The target, a bacterial VOC domain-containing protein: MIDLQQTYHTGVLVPCIEAATRELPIAWCEVQDFVIPVWTSEHRQLTELRLKYTYAKEGPHRIELIEGEPGSFWDGAAHPGVHHIGVWADDVGVQTQQCVEAGWVVELAGQSPEDGYGVFSYLRSPAGFRVELVEAGSETIF

The starting design, a 91-residue minibinder: MTIEELVEELAEAAKELGLEYDETDEGEDVPDKYADAYIAVEIKAKDFREVFRLFQPIKYVEFIRFERDKIVLIVRDEYGRYFQLRIIRER

Co-folded model of the target and the binder:
């Protein structure tokens, strides 16, 4: 299901990455800014969202800053603060489905549940934790 | 890096991994603003994990779509030109 020993990042929503990196002046990776189609439980269909983010360069545990579109799952202006814990997964599709069978809810994923969730998924536990499963080895994209 | 340098590095990396590599002018359906990308690069593998490390030289991504057996990216160089990168999982 989820192996918490594979936790590697904490995702934090911010209104403005530029302002956030000035407030915490550590070494940050180059800011990524792209359009990604994602499935969300709210819309139950693929939706194109613009995603802007960076990671702290230093590890082993990394802080991720995310500036998402207004009204989106990643809306940092409306909901600034800690958003999720990121965990490496060897098989996101299988592990996501195992979580669903254990009562977790998929909030967002790279593909629809029918198509196997893709290479990342965001899950809400019954207790209220939000965990992102990310395909192991994909850090060069994410 | 320029688009030409990025494509060359991808070709070399695919060769080192023994992956099928092709360059083509046939693009996938992407947002209109990327429809005239400079070139399309296609890499085929059994598993997406075989190819994730190929993305190390890629610095700027403008668009990424995950499909069941395909990942489609629009990659930008330092000078604002685009190419399309497709990763195909072959059954």

The site centred on a target strand running from Phe34 to Pro37. The binder's third strand lay alongside it, with Glu62 and Ile64 making backbone hydrogen bonds to target Val35. Next door, binder Phe66 reached target Val119 and Phe120, while the binder's second helix rested on the target's C-terminal stretch. All the structures here are models, and every binding outcome is a prediction drawn from them, not a measurement.

The first mutant, K33R, strengthened the modelled interaction and became the baseline. Lys33, in a binder loop, had no consistent partner, whereas arginine formed a salt bridge with target Glu48. Its longer reach and broad guanidinium group probably suited that carboxylate better. Binder Arg68 also gained a backbone hydrogen bond to target Gln111.

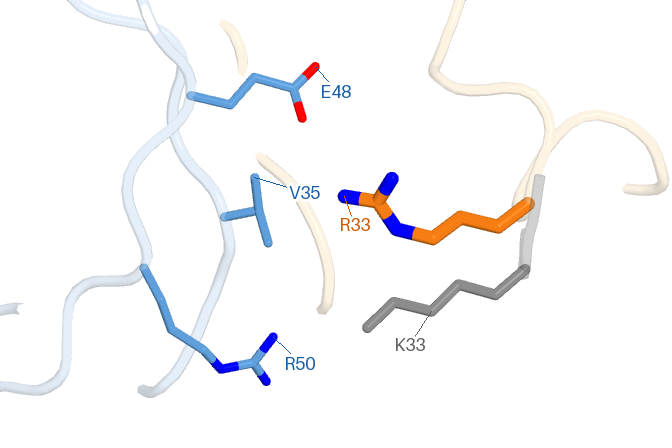
K33R near target Val35, Glu48 and Arg50, with the old side chain in gray, the new one in orange and target residues in blue. Each close-up shows one of several predicted models, with close polar atoms joined by dashes; the text follows the consensus of the predictions, so the two can differ.

With I64F, the modelled interaction became far weaker. Ile64 had lain against target Phe34 while pairing with the backbone of Val35, and the mutant could not be placed reliably. An aromatic ring may be too bulky where the two strands meet.

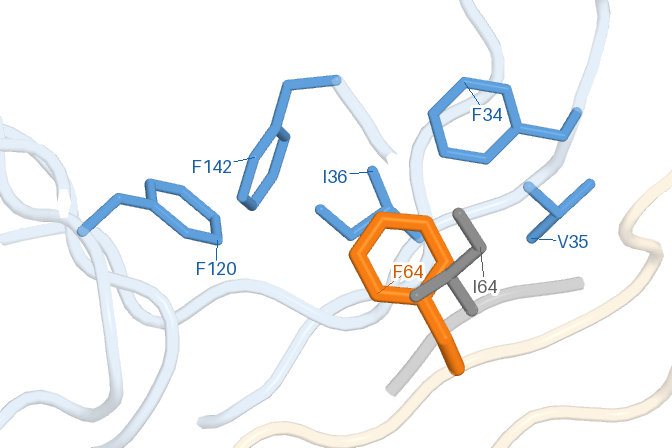
I64F with target Phe34, Val35, Ile36, Phe120 and Phe142.

F48Y and R91Y together weakened the modelled interaction sharply. Phe48, on the binder's second helix, had only grazed target Val119, Gly137 and Ser138, while the terminal Arg91 had formed a salt bridge with target Asp91. No dependable complex emerged, and this pair alone could not show which tyrosine was responsible.

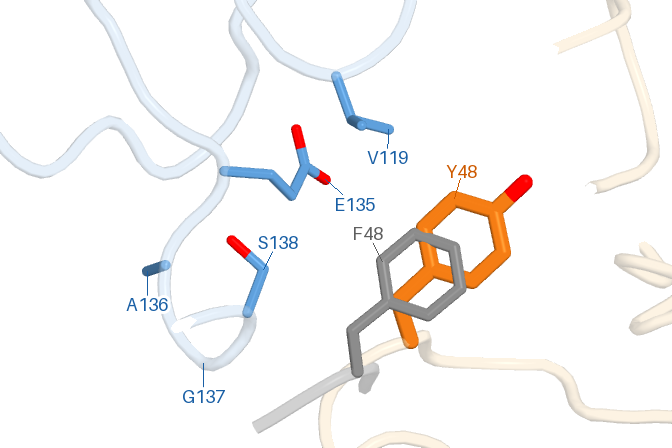
F48Y with target Val119 and Glu135 through Ser138.

Combining R33V with F48L also left the modelled interaction much weaker, with no convincing binding geometry. Valine could not keep the salt bridge to target Glu48, and leucine removed the ring near target Val119. The lost charge pair is a plausible cause, but the two effects were not separated.

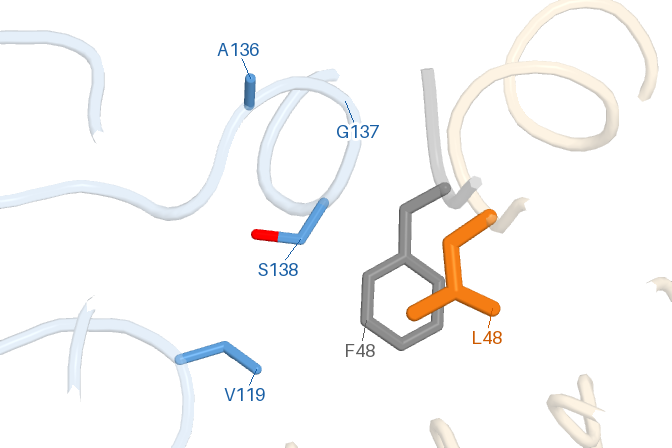
F48L with target Val119, Ala136, Gly137 and Ser138.

On its own, R91Y made the modelled interaction far weaker. Neutral tyrosine could not replace the salt bridge to target Asp91, and the binder's position became uncertain. This mutation was therefore enough to account for the earlier double-tyrosine result, leaving the effect of F48Y unknown.

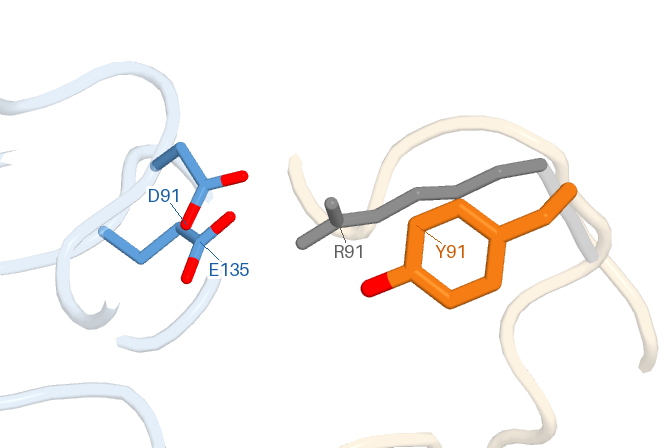
R91Y with target Asp91 and Glu135, the mutant superimposed on the baseline's pose.

F66T produced a much stronger modelled interaction and was carried forward. On the binder's third strand, phenylalanine had contacted target Ile36, Val119 and Phe120, whereas threonine touched Val119 and Phe142. Binder Phe48 gained contact with target Glu135, although binder Glu67 and Arg68 lost theirs with Gln111. A small, β-branched residue suits a strand and may have let the neighbouring helix settle closer.

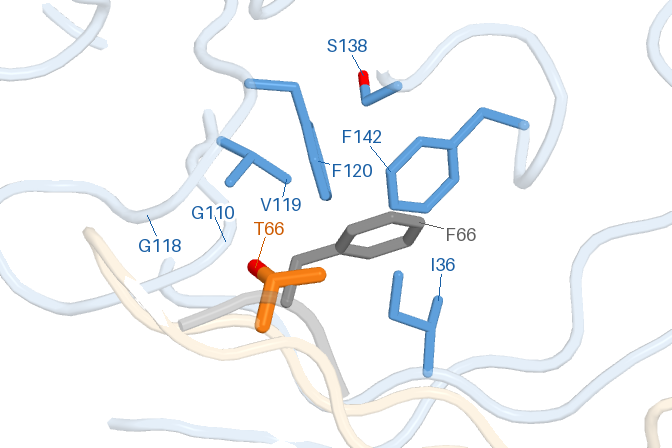
F66T with target residues including Ile36, Val119, Phe120 and Phe142.

R68K left the modelled interaction essentially unchanged, so the baseline kept arginine. This binder loop residue had formed a salt bridge with target Asp91, while lysine merely brushed target Gly118 and Val119. That bridge seemed dispensable, at least with the positive charge retained.

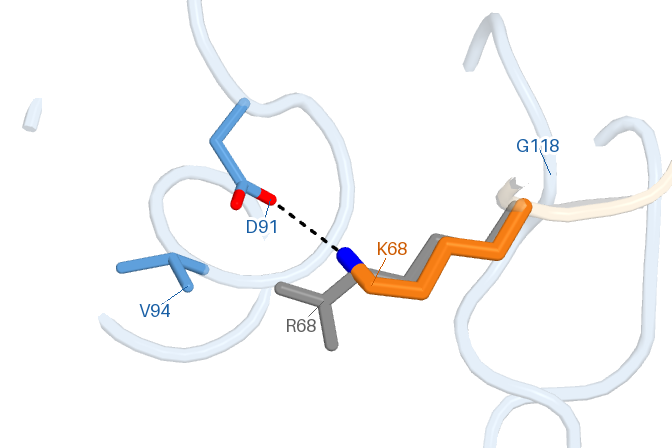
R68K with target Asp91, Val94 and Gly118.

The modelled interaction weakened with R49Y. From the second helix, Arg49 had paired with target Asp90 and leaned on Ala136 and Gly137. The mutant bound in a shifted position, with tyrosine against target Cys29, Tyr55, Arg62 and Glu139. Binder Phe48 lost its packing and Arg91 its bridge to target Asp91, suggesting that Arg49 helped hold the binder's orientation.

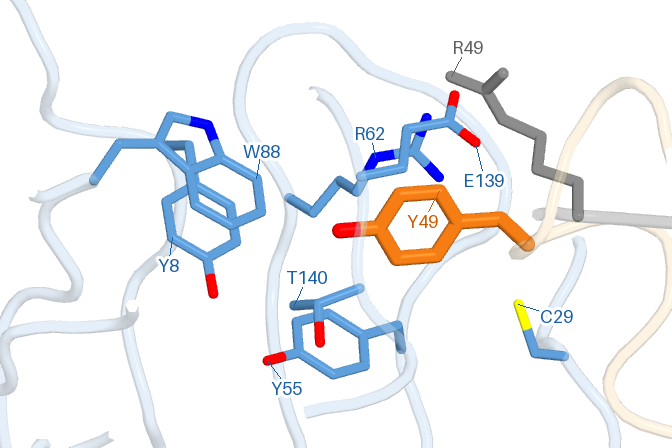
R49Y with target residues including Cys29, Tyr55, Arg62 and Glu139, the baseline superimposed on the mutant's pose.

E9K and Y82L together gave a stronger modelled interaction, and both joined the baseline. Neither position, on the binder's first helix and fifth strand respectively, had a lasting target contact before or after. Binder Phe52 traded packing on target Thr140 for a backbone hydrogen bond to it and contacts with Gly137 and Ser138. Any benefit was presumably indirect, and the contacts did not reveal its source.

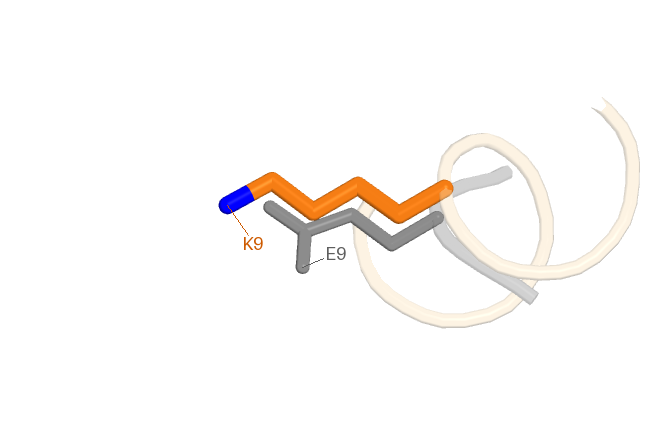
E9K, with the baseline superimposed on the mutant's pose and no target residue close enough to draw.

Adding E67R and L73Y strengthened the modelled interaction again, and both were kept. Arg67, like the glutamate before it, only skimmed target Gln111, Gly118 and Val119, and Tyr73 rested on target Ile141 as leucine had. Nearby packing rearranged, with binder Ile71 reaching target Ser138 and binder Ile64 leaving Phe142. Added positive charge may have suited this acidic target, but neither mutation could be credited alone.

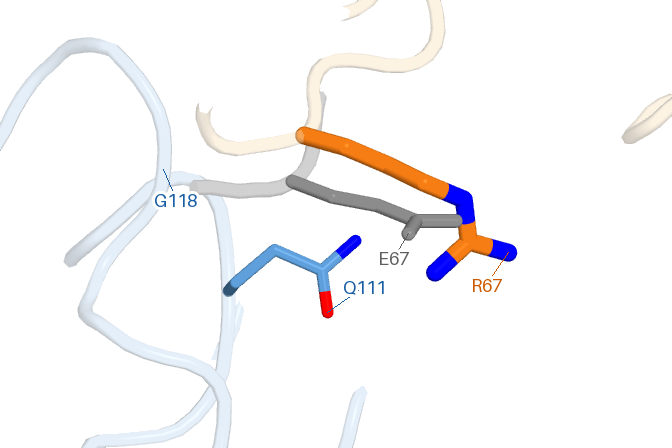
E67R with target Gln111 and Gly118.

The R33E and I64A mutant had a far weaker modelled interaction and no reliable placement. Glutamate put a like charge where arginine had paired with target Glu48, and alanine removed most of the side chain that had covered target Phe34 and Ile36. Either could have been damaging.

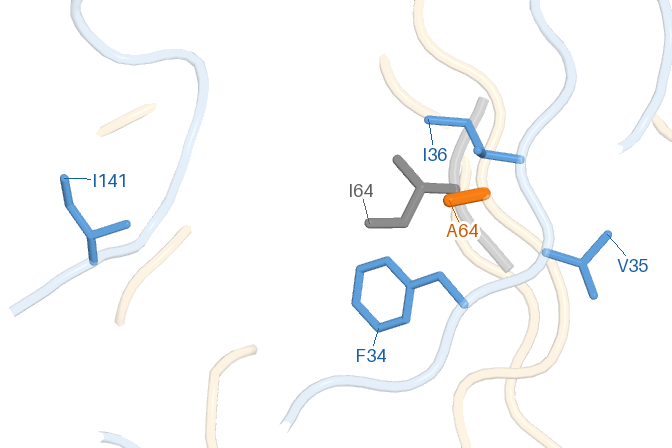
I64A with target Phe34, Val35, Ile36 and Ile141.

T66P greatly weakened the modelled interaction. In this baseline, Thr66 made a backbone hydrogen bond to target Gln111 and touched Val119 and Phe120. Proline contacted Ile36 and Val119 but lacked the hydrogen bond, and binder Phe48 and Arg49 lost packing, although Arg68 gained a bridge to target Glu135. With no amide hydrogen and a constrained backbone, proline probably distorted the strand.

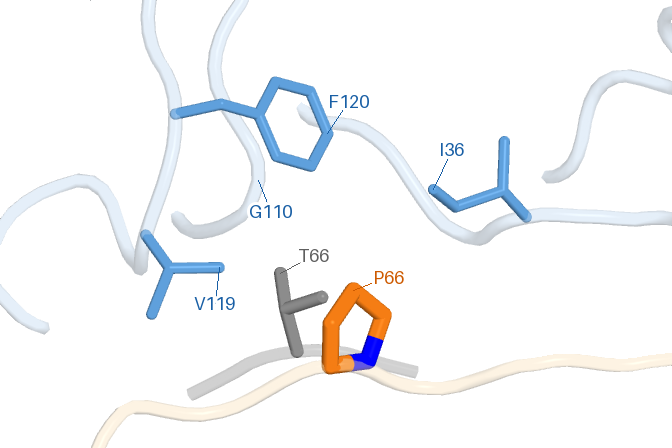
T66P with target Ile36, Gly110, Val119 and Phe120.

F52K made the modelled interaction stronger and entered the baseline. Phenylalanine on the second helix had simply rested against target Thr140, while lysine hydrogen-bonded to the backbone of target Glu139 and Phe142. Exposed carbonyl oxygens in that tail likely made better partners for an amino group than for a ring.

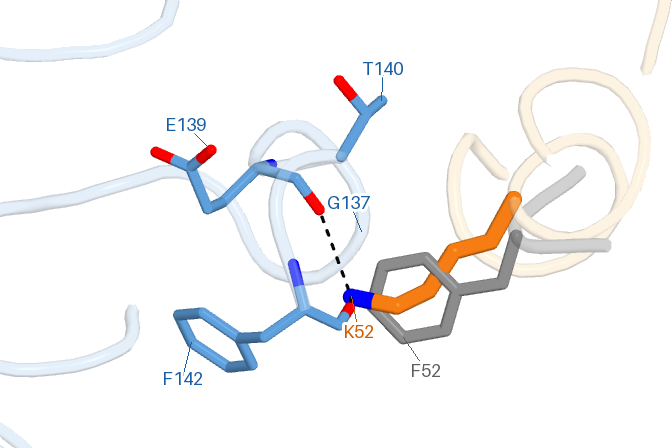
F52K with target Gly137, Glu139, Thr140 and Phe142.

After R33I, the modelled interaction was much weaker. The salt bridge with target Glu48 disappeared, and isoleucine found no regular contact to replace it. This single mutation supported what the valine and glutamate mutants had only suggested: position 33 seemed to need a long, positive side chain.

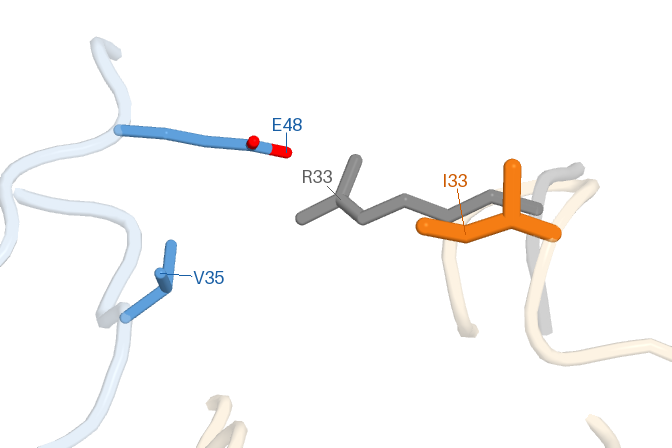
R33I with target Val35 and Glu48.

E62N brought a large drop in the strength of the modelled interaction. Glu62 had paired backbone to backbone with target Val35, whereas asparagine lay against Phe34 without that bond. New contacts from binder Tyr73 to target Thr140 and binder Arg91 to target Asp90 did not compensate. Asparagine's poor strand propensity may have loosened the pairing.

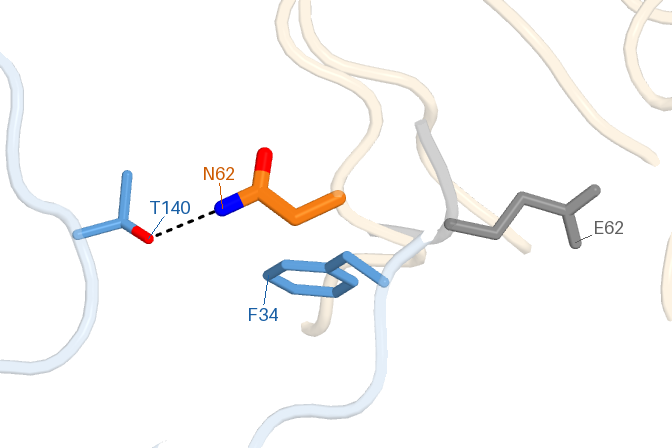
E62N with target Phe34 and Thr140, the baseline superimposed on the mutant's pose.

Together, F55N and K59N made the modelled interaction far weaker. Asn55 still touched target Thr140 from the second helix, and loop position 59 swapped a faint contact with target Gln32 for one with Glu30. Elsewhere, binder Lys52 lost its hydrogen bond to target Glu139, and binder Ile71 left Val119. Asparagine may have unsettled the helix, though the two mutations were not tested apart.

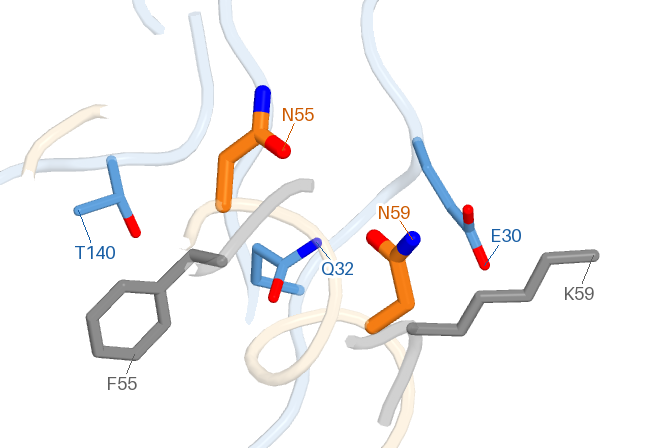
F55N and K59N with target Glu30, Gln32 and Thr140.

V61I made no appreciable difference to the modelled interaction and was not kept. Both side chains, on the binder's third strand, made only glancing contact with target Asp33 and Phe34, so the extra carbon apparently had little to grip.

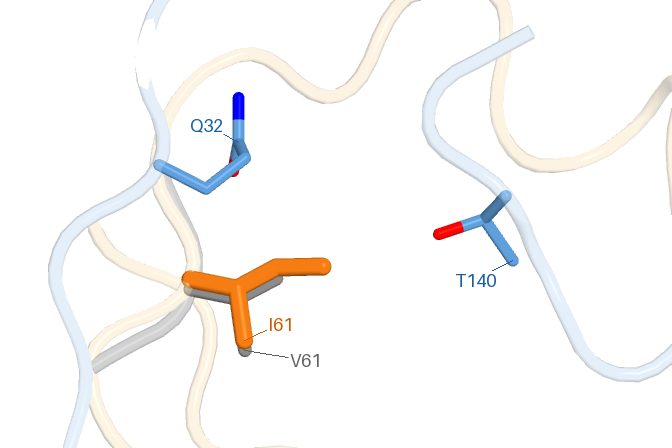
V61I with target Gln32 and Thr140.

P31R weakened the modelled interaction. Proline in this binder loop had hardly reached target Glu48, while arginine lay against it and formed a salt bridge. However, binder Arg65 lost contact with target Pro37. A second partner for Glu48 may have been worth less than the loop shape that proline maintained.

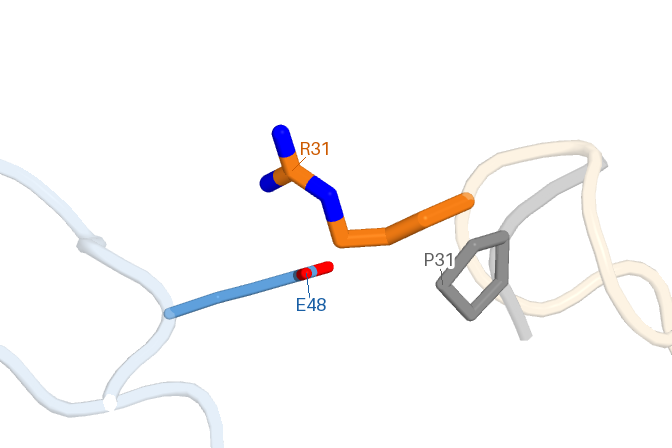
P31R with target Glu48.

With R67D, the modelled interaction got weaker. Aspartate gained a hydrogen bond to target Gln111, where arginine had only lightly touched Gln111, Gly118 and Val119. The contacts did not explain the loss, although a negative charge near an acidic target, or aspartate's poor fit in strands, could have contributed.

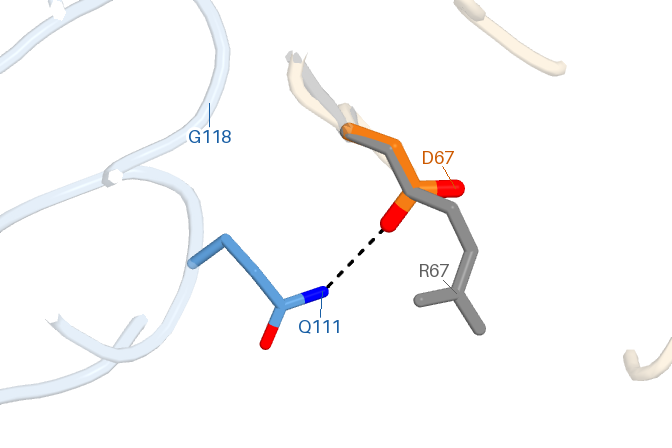
R67D with target Gln111 and Gly118.

The best design carried E9K, K33R, F52K, F66T, E67R, L73Y and Y82L. Its modelled interaction was far stronger than that of the starting design, and its interface was predicted with confidence.

Its sequence: MTIEELVEKLAEAAKELGLEYDETDEGEDVPDRYADAYIAVEIKAKDFREVKRLFQPIKYVEFIRTRRDKIVYIVRDEYGRLFQLRIIRER

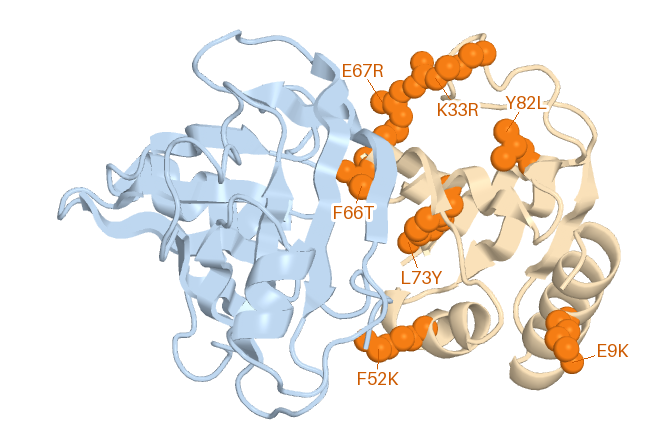
The final complex, with the target in pale blue, the binder in pale orange and side chains that differ from the start as orange spheres.

For this target, the predictions favor a binder strand paired with target Val35 through positions 62 and 64, with Phe63 and Arg65 covering target Pro37. Binder position 64 did best as isoleucine against target Phe34 and Ile36, and position 66 as a compact threonine beside target Val119. Bulky rings at those two positions, asparagine at 62 and proline at 66 were all disfavored.

Around that strand, the models favor arginines facing acidic residues: binder Arg33 with target Glu48, Arg49 with Asp90, and Arg91 with Asp91 and Glu135. Arg68 and Arg89 also made salt bridges, though 68 tolerated lysine and 89 went untested. On the second helix, lysine at 52 suited the backbone of the target's tail, with binder Phe48 and Phe55 supplying the surrounding packing. The predictions argue against replacing the arginines at 33, 49 or 91 with hydrophobic residues, and against chasing an extra polar contact, as at 31 and 67, at the possible expense of backbone shape or overall charge.